# Designing a minibinder against a LysR family regulator

The target is a LysR family transcriptional regulator from Gammaproteobacteria, and the sequence used here may be just one domain of it.

Target sequence: MSAARRTRPVDLSAWGDEPPRWIRLLAAEVEASNRTEAGKRIGMSRSAVSLALANRYPSPSTGGIEQRVIDALDGRECPAQGKRISAEACHEFRHRPAPTHNPMAMRAWRICQGCPHNPQGGDQ

Starting minibinder, 64 residues: SLERILSMSPSEFSEEIEAVIFALFDRAEALGSRRLRRIAIRLARDLIAYEPEEARLEARRRAQ

Structure prediction before any mutation:
């Protein structure tokens, strides 16, 4: 089997030369699987995915589907929370003050201080 | 034909409607028709809204 049959590039020409980052993330997920499975990961239908990639999503704003793509596909493993979280959630968590009155939260906070994603803890 | 449409799986039907939507967008752009573009947008919204309902209908067919 040729490599082209295993990785079929999604045509993003409708977005021009520089498709938005969330579109590139969505396209990569579709190429790794298919439009139906990518939709399942972000909580949208196959048709919503197909129309978004074609730059024809039928809403006045794409903010909702964009956020779903970011939340599902642009994540990082968080050792403090034991799960994959969005970049925004990570930013919020690493900027919280030490929760000294909650032992479980304090353990998570200490883990976050040693995390590669936390420049305040890891570099300071 | 109607027989072909009635025999389609849900995903095949959805793909056929999607192809019509893209054709409508292409024709609207070629003709400069804002009305035809609005028709394409409306159909696209309806297709997206229909797909969760199709899953429920398919589940009911399996129960019969």
């Amino acid at each position: 089997m040729s490599a082209a049959r295993r990785t079929r590039p999604v045509d993003l020409s409708a977005w021009g030369d520089e498709p938005p980052r969330w579109i590139r993330l969505l396209a990569a997920e579709v190429e790794a699987s298919n439009r139906t499975e990518a939709g399942k990961r972000i909580g949208m239908s196959r048709s919503a995915v197909s129309l978004a990639l074609a730059n024809r999503y039928p809403s006045p704003s794409t903010g909702g589907i964009e956020q779903r793509v970011i939340d599902a596909l642009d994540g990082r493993e968080c050792p403090a929370q034991g799960k994959r979280i969005s970049a925004e959630a990570c930013h919020e968590f690493r900027h919280r003050p030490a929760p000294t009155h909650n032992p479980m939260a304090m353990r998570a906070w200490r883990i976050c201080q040693g995390c590669p994603h936390n420049p305040q803890g890891g570099d300071q | 034909s109607l027989e072909r449409i009635l025999s389609m799986s849900p995903s095949e039907f959805s793909e056929e409607i999607e192809a019509v939507i893209f054709a409508l967008f292409d024709r609207a752009e070629a003709l400069g028709s804002r009305r035809l573009r609005r028709i394409a947008i409306r159909l696209a919204r309806d297709l997206i809204a229909y797909e969760p309902e199709e899953a429920r209908l398919e589940a009911r067919r399996r129960a019969q």

The site on the target combines helical residues (R46, S47, A48, S50, L51 and A54) with loop residues (S45, R56, Y57, P58, S59 and P60). It offers small hydroxyl groups, a nonpolar patch and positively charged arginines, and the binder meets it with its second and third helices.

All structures and outcomes here come from computer prediction, not from experiment. Each mutant is compared with the parent sequence, meaning the best design up to that point.

## E16->F + Y50->W

What happens when binder E16 and Y50 both become larger aromatic residues? The mutant is predicted to bind more tightly, and it becomes the parent sequence. Neither position, in helix 2 and helix 3 respectively, touches the target steadily before or after. The contacts therefore do not explain the gain, and neither edit can be credited alone.

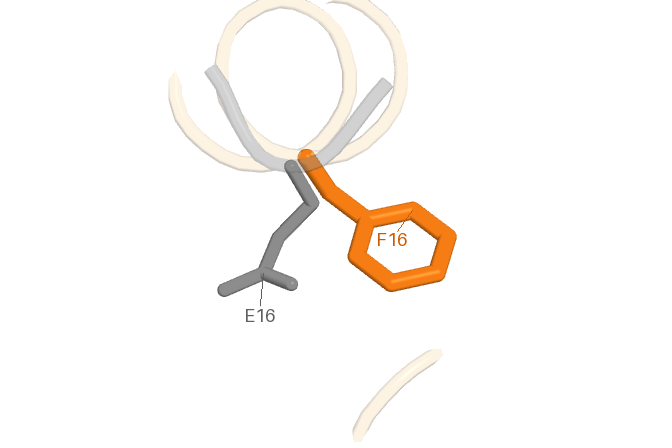
E16->F is shown with the old side chain in gray and the new in orange; target residues, blue in these close-ups, are too distant to appear. The close-ups each come from a single predicted structure, whose polar contacts are dashed; a bond that most other predictions lack is treated as absent in the text.

## D26->G + I48->Y

How does the binder respond to glycine at 26 and tyrosine at 48? Predicted binding is much weaker. In the parent sequence, D26 on helix 2 forms a salt bridge with target R56, while I48 on helix 3 nestles against target A48, L51, Y57 and P58. The mutant has no reliable docked position. Glycine removes a charge and tyrosine may crowd the nonpolar patch, but their effects cannot be separated.

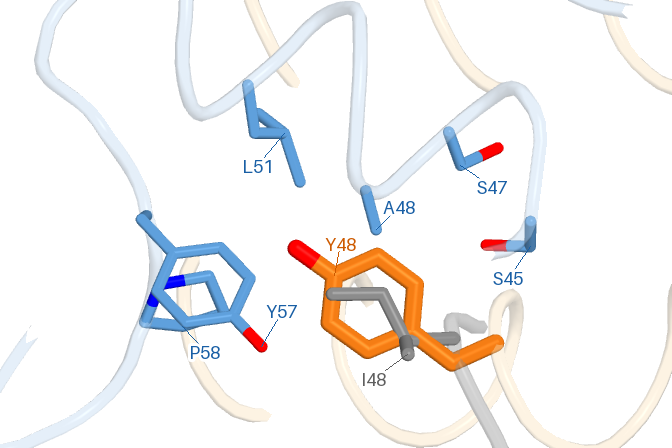
I48->Y is shown with target S45, S47, A48, L51, Y57 and P58.

## F25->L

Can leucine stand in for the phenylalanine at binder position 25? This edit is computed to be unfavorable. Both side chains reach from helix 2 to lie against target R56. A flat aromatic ring may suit arginine's flat, charged end better than a branched aliphatic group does.

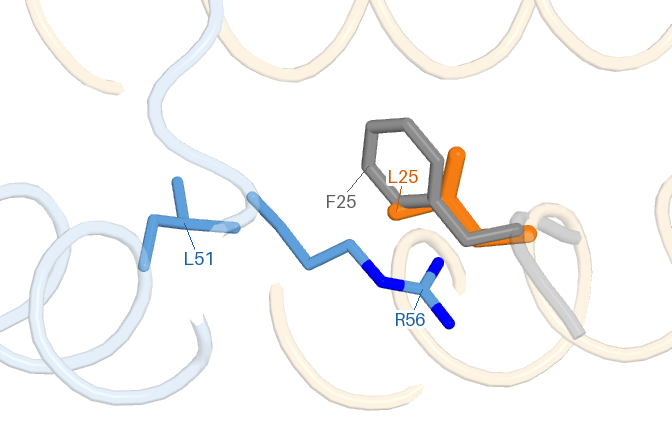
F25->L appears beside target L51 and R56.

## E51->L

What if binder E51, on helix 3, becomes leucine? The mutant is predicted to bind far more weakly. The glutamate hydrogen-bonds to target S45 and S47 and rests against both, whereas the mutant cannot be placed on the target with confidence. Leucine has no way to accept those hydrogen bonds, which probably contributes to the loss.

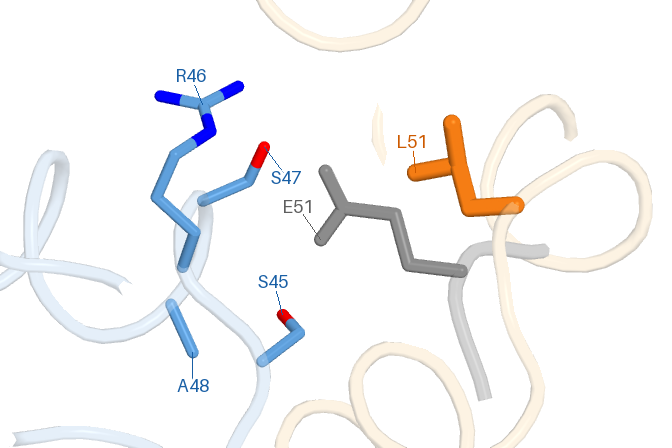
E51->L is overlaid on the parent's pose, near target S45, R46, S47 and A48.

## D26->N + E51->L

How does the same leucine fare alongside asparagine at binder position 26? The pair is computed to be unfavorable. The salt bridge from D26 to target R56 dwindles to a faint contact with neutral N26, and L51 of the binder makes no lasting contact with the target serines. The contacts do not explain why this setback is milder than that of E51->L alone.

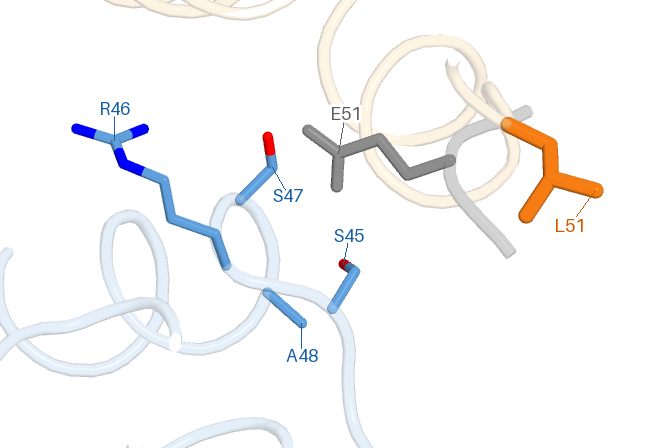
E51->L is shown with target S45, R46, S47 and A48.

## S7->G + I17->M

What follows from changing binder S7, in a loop, and I17, in helix 2? Tighter binding is predicted, so both edits pass into the parent sequence. Neither position has a steady target contact in either form, but binder F22 now also leans on target S50. A small adjustment in how helix 2 sits could be responsible, though either edit might cause it.

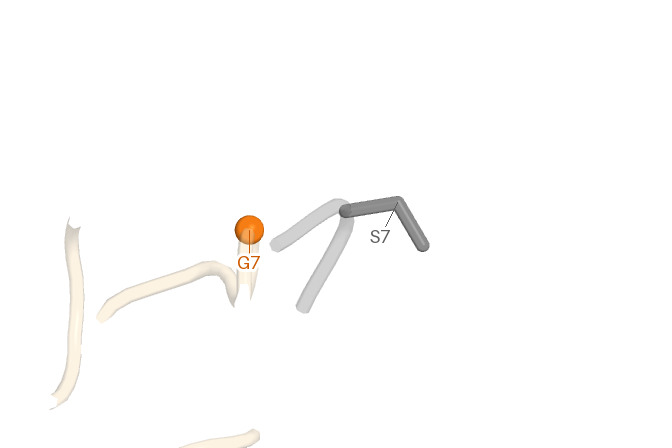
S7->G is shown with the old binder overlaid on the new pose and no target residue near enough to draw.

## A44->Y + E51->I

Does helix 3 accommodate tyrosine at 44 together with isoleucine at 51? The combination is computed to be strongly unfavorable. In the parent sequence, little A44 fits against target L51 and P58, and binder E51 hydrogen-bonds to target S45 and S47. No dependable complex emerges for the mutant. Crowding by the ring and loss of the polar bonds are both plausible causes.

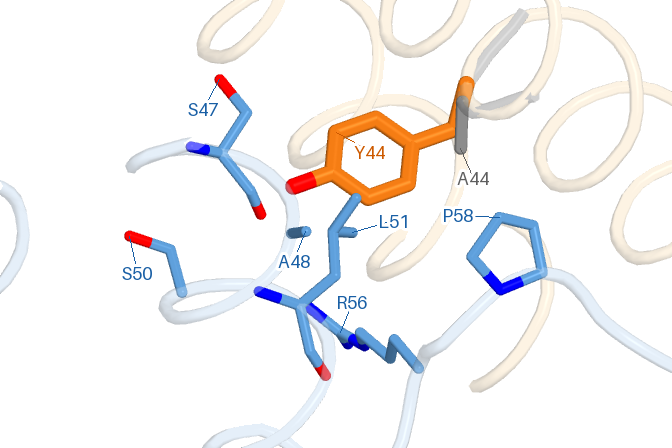
A44->Y is overlaid on the parent's pose, among target S47, A48, S50, L51, R56 and P58.

## P52->R

What does arginine do in place of binder P52? This mutant is predicted to bind more tightly and takes over as the parent sequence. Neither residue holds a contact with the target, so the benefit appears indirect. Proline lacks the backbone hydrogen that helices use for bonding, and replacing it may steady helix 3 right beside E51.

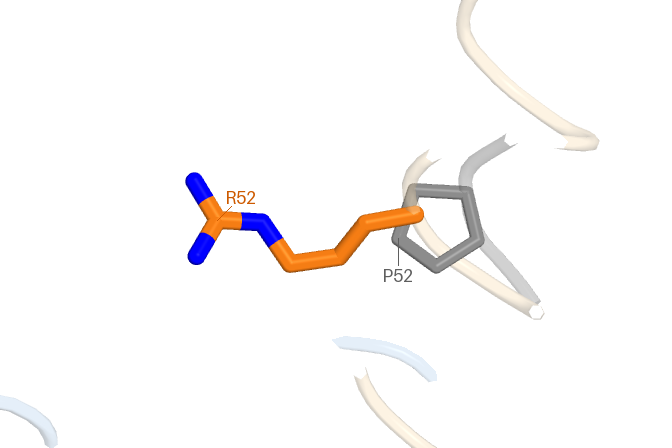
P52->R is shown with no target residue close enough to appear.

## E15->R + L47->Y

How do arginine at binder position 15 and tyrosine at 47 work together? They are predicted to weaken binding greatly. E15 on helix 2 only grazes target R46, and R15 has no stable contact. On helix 3, Y47 lies against target S47 as the leucine does, and binder E51 gains packing there. However, binder S14 loses its hydrogen bond to S47, and F22 comes off target S50. Charge repulsion near R46 or the bulkier ring could be displacing helix 2.

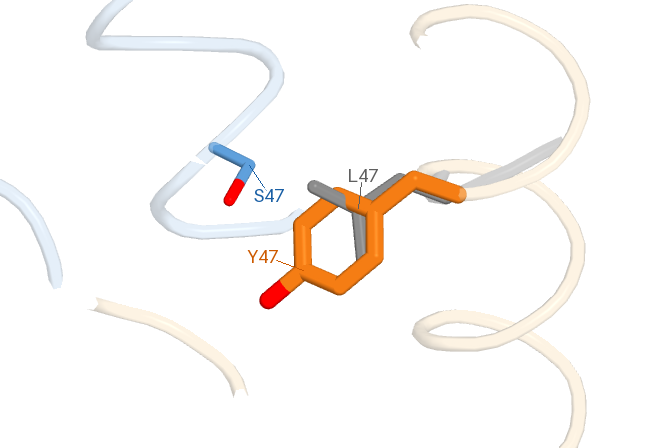
L47->Y is shown next to target S47.

## S14->K + E18->Y

What if helix 2 takes lysine at 14 and tyrosine at 18? The computed effect is highly unfavorable. Binder S14 hydrogen-bonds to target R46 and S47, but K14 engages neither. Y18 keeps the hydrogen bond that E18 makes to target S50 and adds packing there, yet cannot form the salt bridge to R46. Binder F22 also loses touch with target S50, and I48 with target L51. Together the edits remove R46's polar partners and bring a like charge nearby, a likely source of the loss.

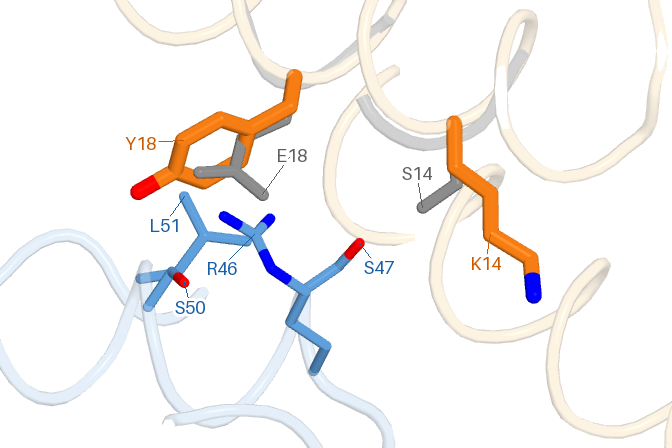
E18->Y and S14->K are shown with target R46, S47, S50 and L51.

## E51->Q

Is glutamine interchangeable with glutamate at binder position 51? The mutant is predicted to bind more weakly. Q51 retains the hydrogen bonds to target S45 and S47 and the packing on S45. Elsewhere, binder E18 settles against S47, while S14 loses its hydrogen bonds to target R46 and S47. Since shape and local bonding are preserved, the negative charge itself may help organize this polar corner.

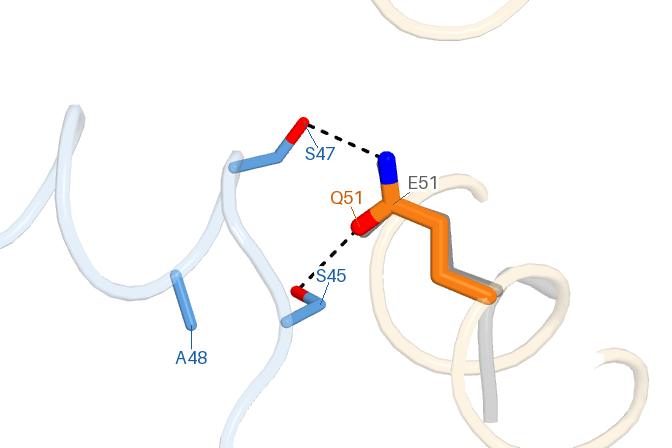
E51->Q appears with target S45, S47 and A48.

## F22->V

What happens when binder F22, on helix 2, shrinks to valine? The edit is computed to be unfavorable. The phenyl ring spans target S50, L51, A54 and R56, whereas valine just brushes L51. Although binder E51 gains packing on target S47, A44 and I48 both pull away from target L51, and I48 from Y57 too. The large side chain seems to support its neighbors' packing as well as its own.

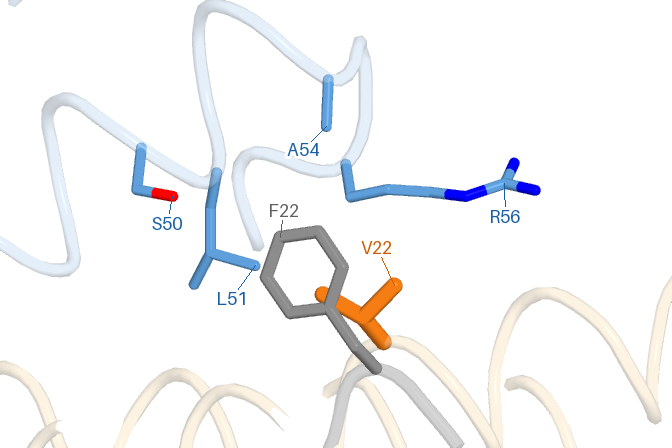
F22->V is shown with target S50, L51, A54 and R56.

## E18->D + E51->N

Can shorter polar residues serve at binder positions 18 and 51? Much weaker binding is predicted, and the mutant's placement on the target is uncertain. In the parent sequence, E18 bonds to target R46 and S50, and E51 to target S45 and S47. Shortening both, while also neutralizing position 51, may strain this network, though neither edit's share is isolated.

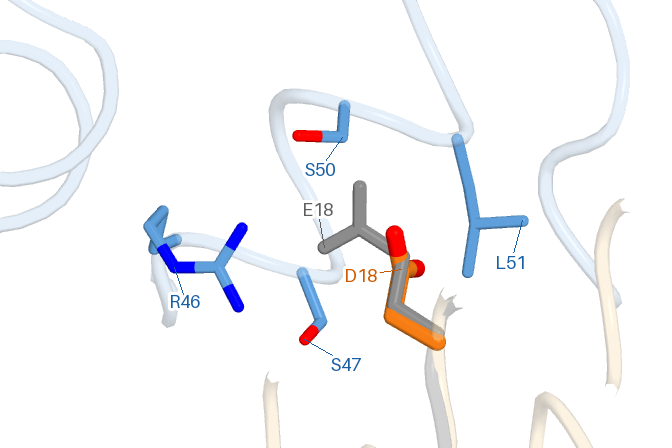
E18->D is overlaid on the parent's pose, near target R46, S47, S50 and L51.

## E18->D + F22->V

What does aspartate at binder position 18 do when paired with valine at 22? This mutant is computed to be very unfavorable. D18 keeps the salt bridge to target R46 and the hydrogen bond to S50, and both it and binder E51 gain bonding and packing at target S47. V22 again scarcely reaches target L51, with the same losses at binder A44 and I48. Because F22->V alone costs less, the aspartate appears to add a penalty that its contacts do not reveal.

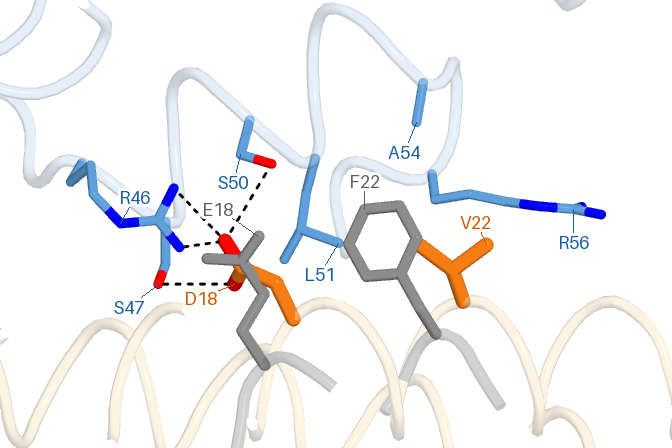
E18->D and F22->V are shown with target R46, S47, S50, L51, A54 and R56.

## F22->M + R35->S

How does the binder fare with methionine at 22 and serine at 35? Predicted binding is essentially unchanged, and the parent sequence stays as it is. M22 covers target S50, L51, A54 and R56 as F22 does, and adds a hydrogen bond to R56 that involves the backbone. Position 35, on helix 3, has no steady target contact either way. Unless the edits offset each other, nonpolar reach seems to matter more at 22 than aromaticity.

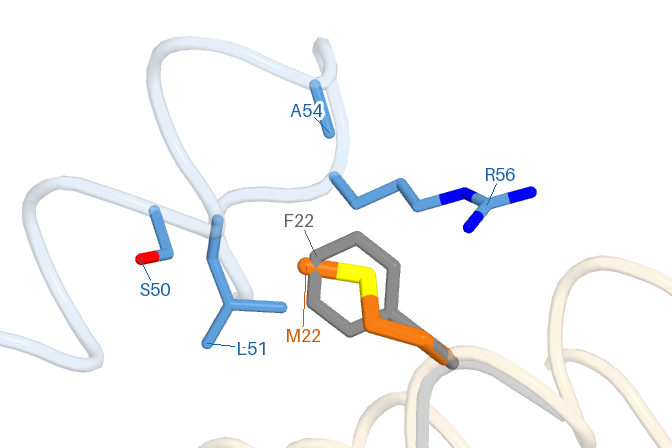
F22->M is shown with target S50, L51, A54 and R56.

## E15->R + E51->V

What comes of combining arginine at binder position 15 with valine at 51? The mutant is predicted to bind far more weakly. It finds no trustworthy pose, whereas in the parent sequence E15 skims target R46 and E51 hydrogen-bonds to target S45 and S47. Valine cannot make those bonds and arginine may be repelled by R46, so either edit could contribute.

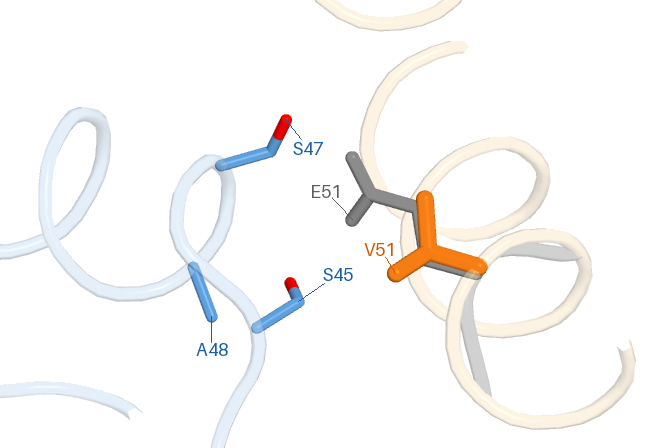
E51->V is overlaid on the parent's pose, beside target S45, S47 and A48.

## D26->E + E51->K

What if binder D26 lengthens to glutamate while E51 becomes lysine? The pair is computed to be sharply unfavorable. The parent's salt bridge from D26 to target R56 and its bonds from E51 to the target serines give way to an unresolved binding position. Charge reversal at 51 is the likelier cause, given the other edits there, but D26->E is not tested alone.

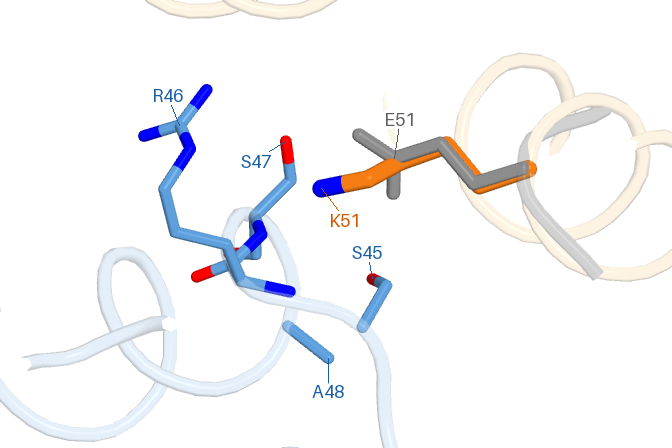
E51->K is overlaid on the parent's pose, near target S45, R46, S47 and A48.

## S14->F

How does phenylalanine behave at binder position 14, on helix 2? Weaker binding is predicted. The serine's hydrogen bonds to target R46 and S47 are replaced by a glancing contact with S47. Binder E15 gains packing on R46, and E51 on S47, but this apparently does not make up for the missing hydroxyl.

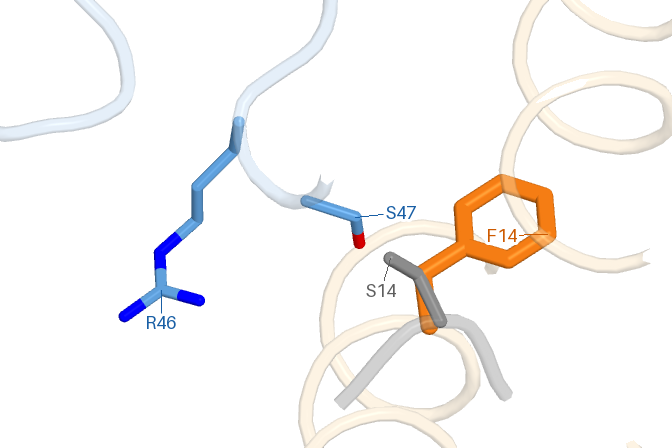
S14->F appears with target R46 and S47.

## F25->Y

What does adding a hydroxyl to binder F25 do? The edit is computed to be unfavorable. Y25 still lies against target R56 and gains a hydrogen bond to its backbone, but binder A44 loses contact with target L51. The new bond may come at the price of a slightly shifted fit on the nonpolar patch.

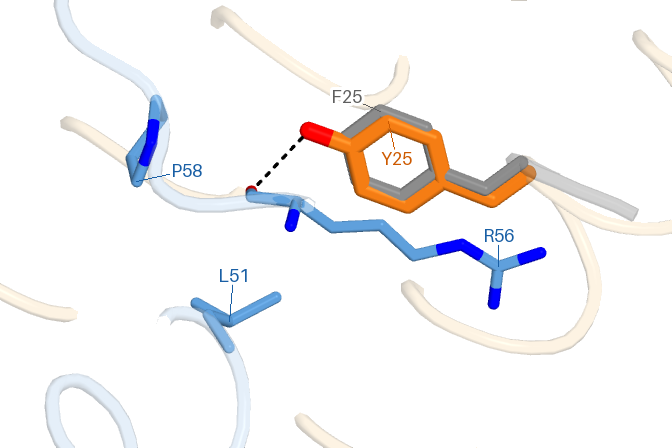
F25->Y is shown with target L51, R56 and P58.

## The resulting design

The best design carries S7->G + E16->F + I17->M + Y50->W + P52->R. It is predicted to bind far more tightly than the starting minibinder, with a confidently modelled interface.

Final sequence: SLERILGMSPSEFSEFMEAVIFALFDRAEALGSRRLRRIAIRLARDLIAWEREEARLEARRRAQ

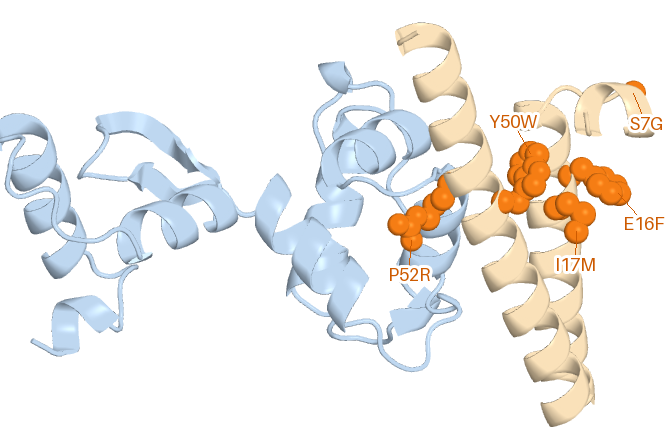
The final complex has the target in pale blue, the binder in pale orange and the side chains that differ from the start as orange spheres.

## What this target wants from a binder

Around target S45, R46, S47 and S50, the predictions favor polar partners: a small hydroxyl at binder position 14 and glutamates at 18 and 51. Every mutant that replaces E51 is predicted to bind more weakly, even with glutamine. Nonpolar substitutes are best avoided here, and so, on the evidence of paired edits only, are positive charges and shortened side chains.

Around target L51 and A54, the predictions favor a long nonpolar side chain at binder position 22, with phenylalanine or apparently methionine serving better than valine. Binder I41, A44, R45 and I48 enclose target P58, with R45 bonding to its backbone, and L47 rests on target S47. Tyrosine at 44, 47 or 48 is disfavored, though each is tried only with another edit.

At target R56, the preferred model has acidic D26 and E29 alongside F25, which outperforms both leucine and tyrosine. An added hydrogen bond is no guarantee of improvement. All the predicted gains come from positions without steady target contact, so the predictions favor preserving these interface residues and refining the scaffold around them.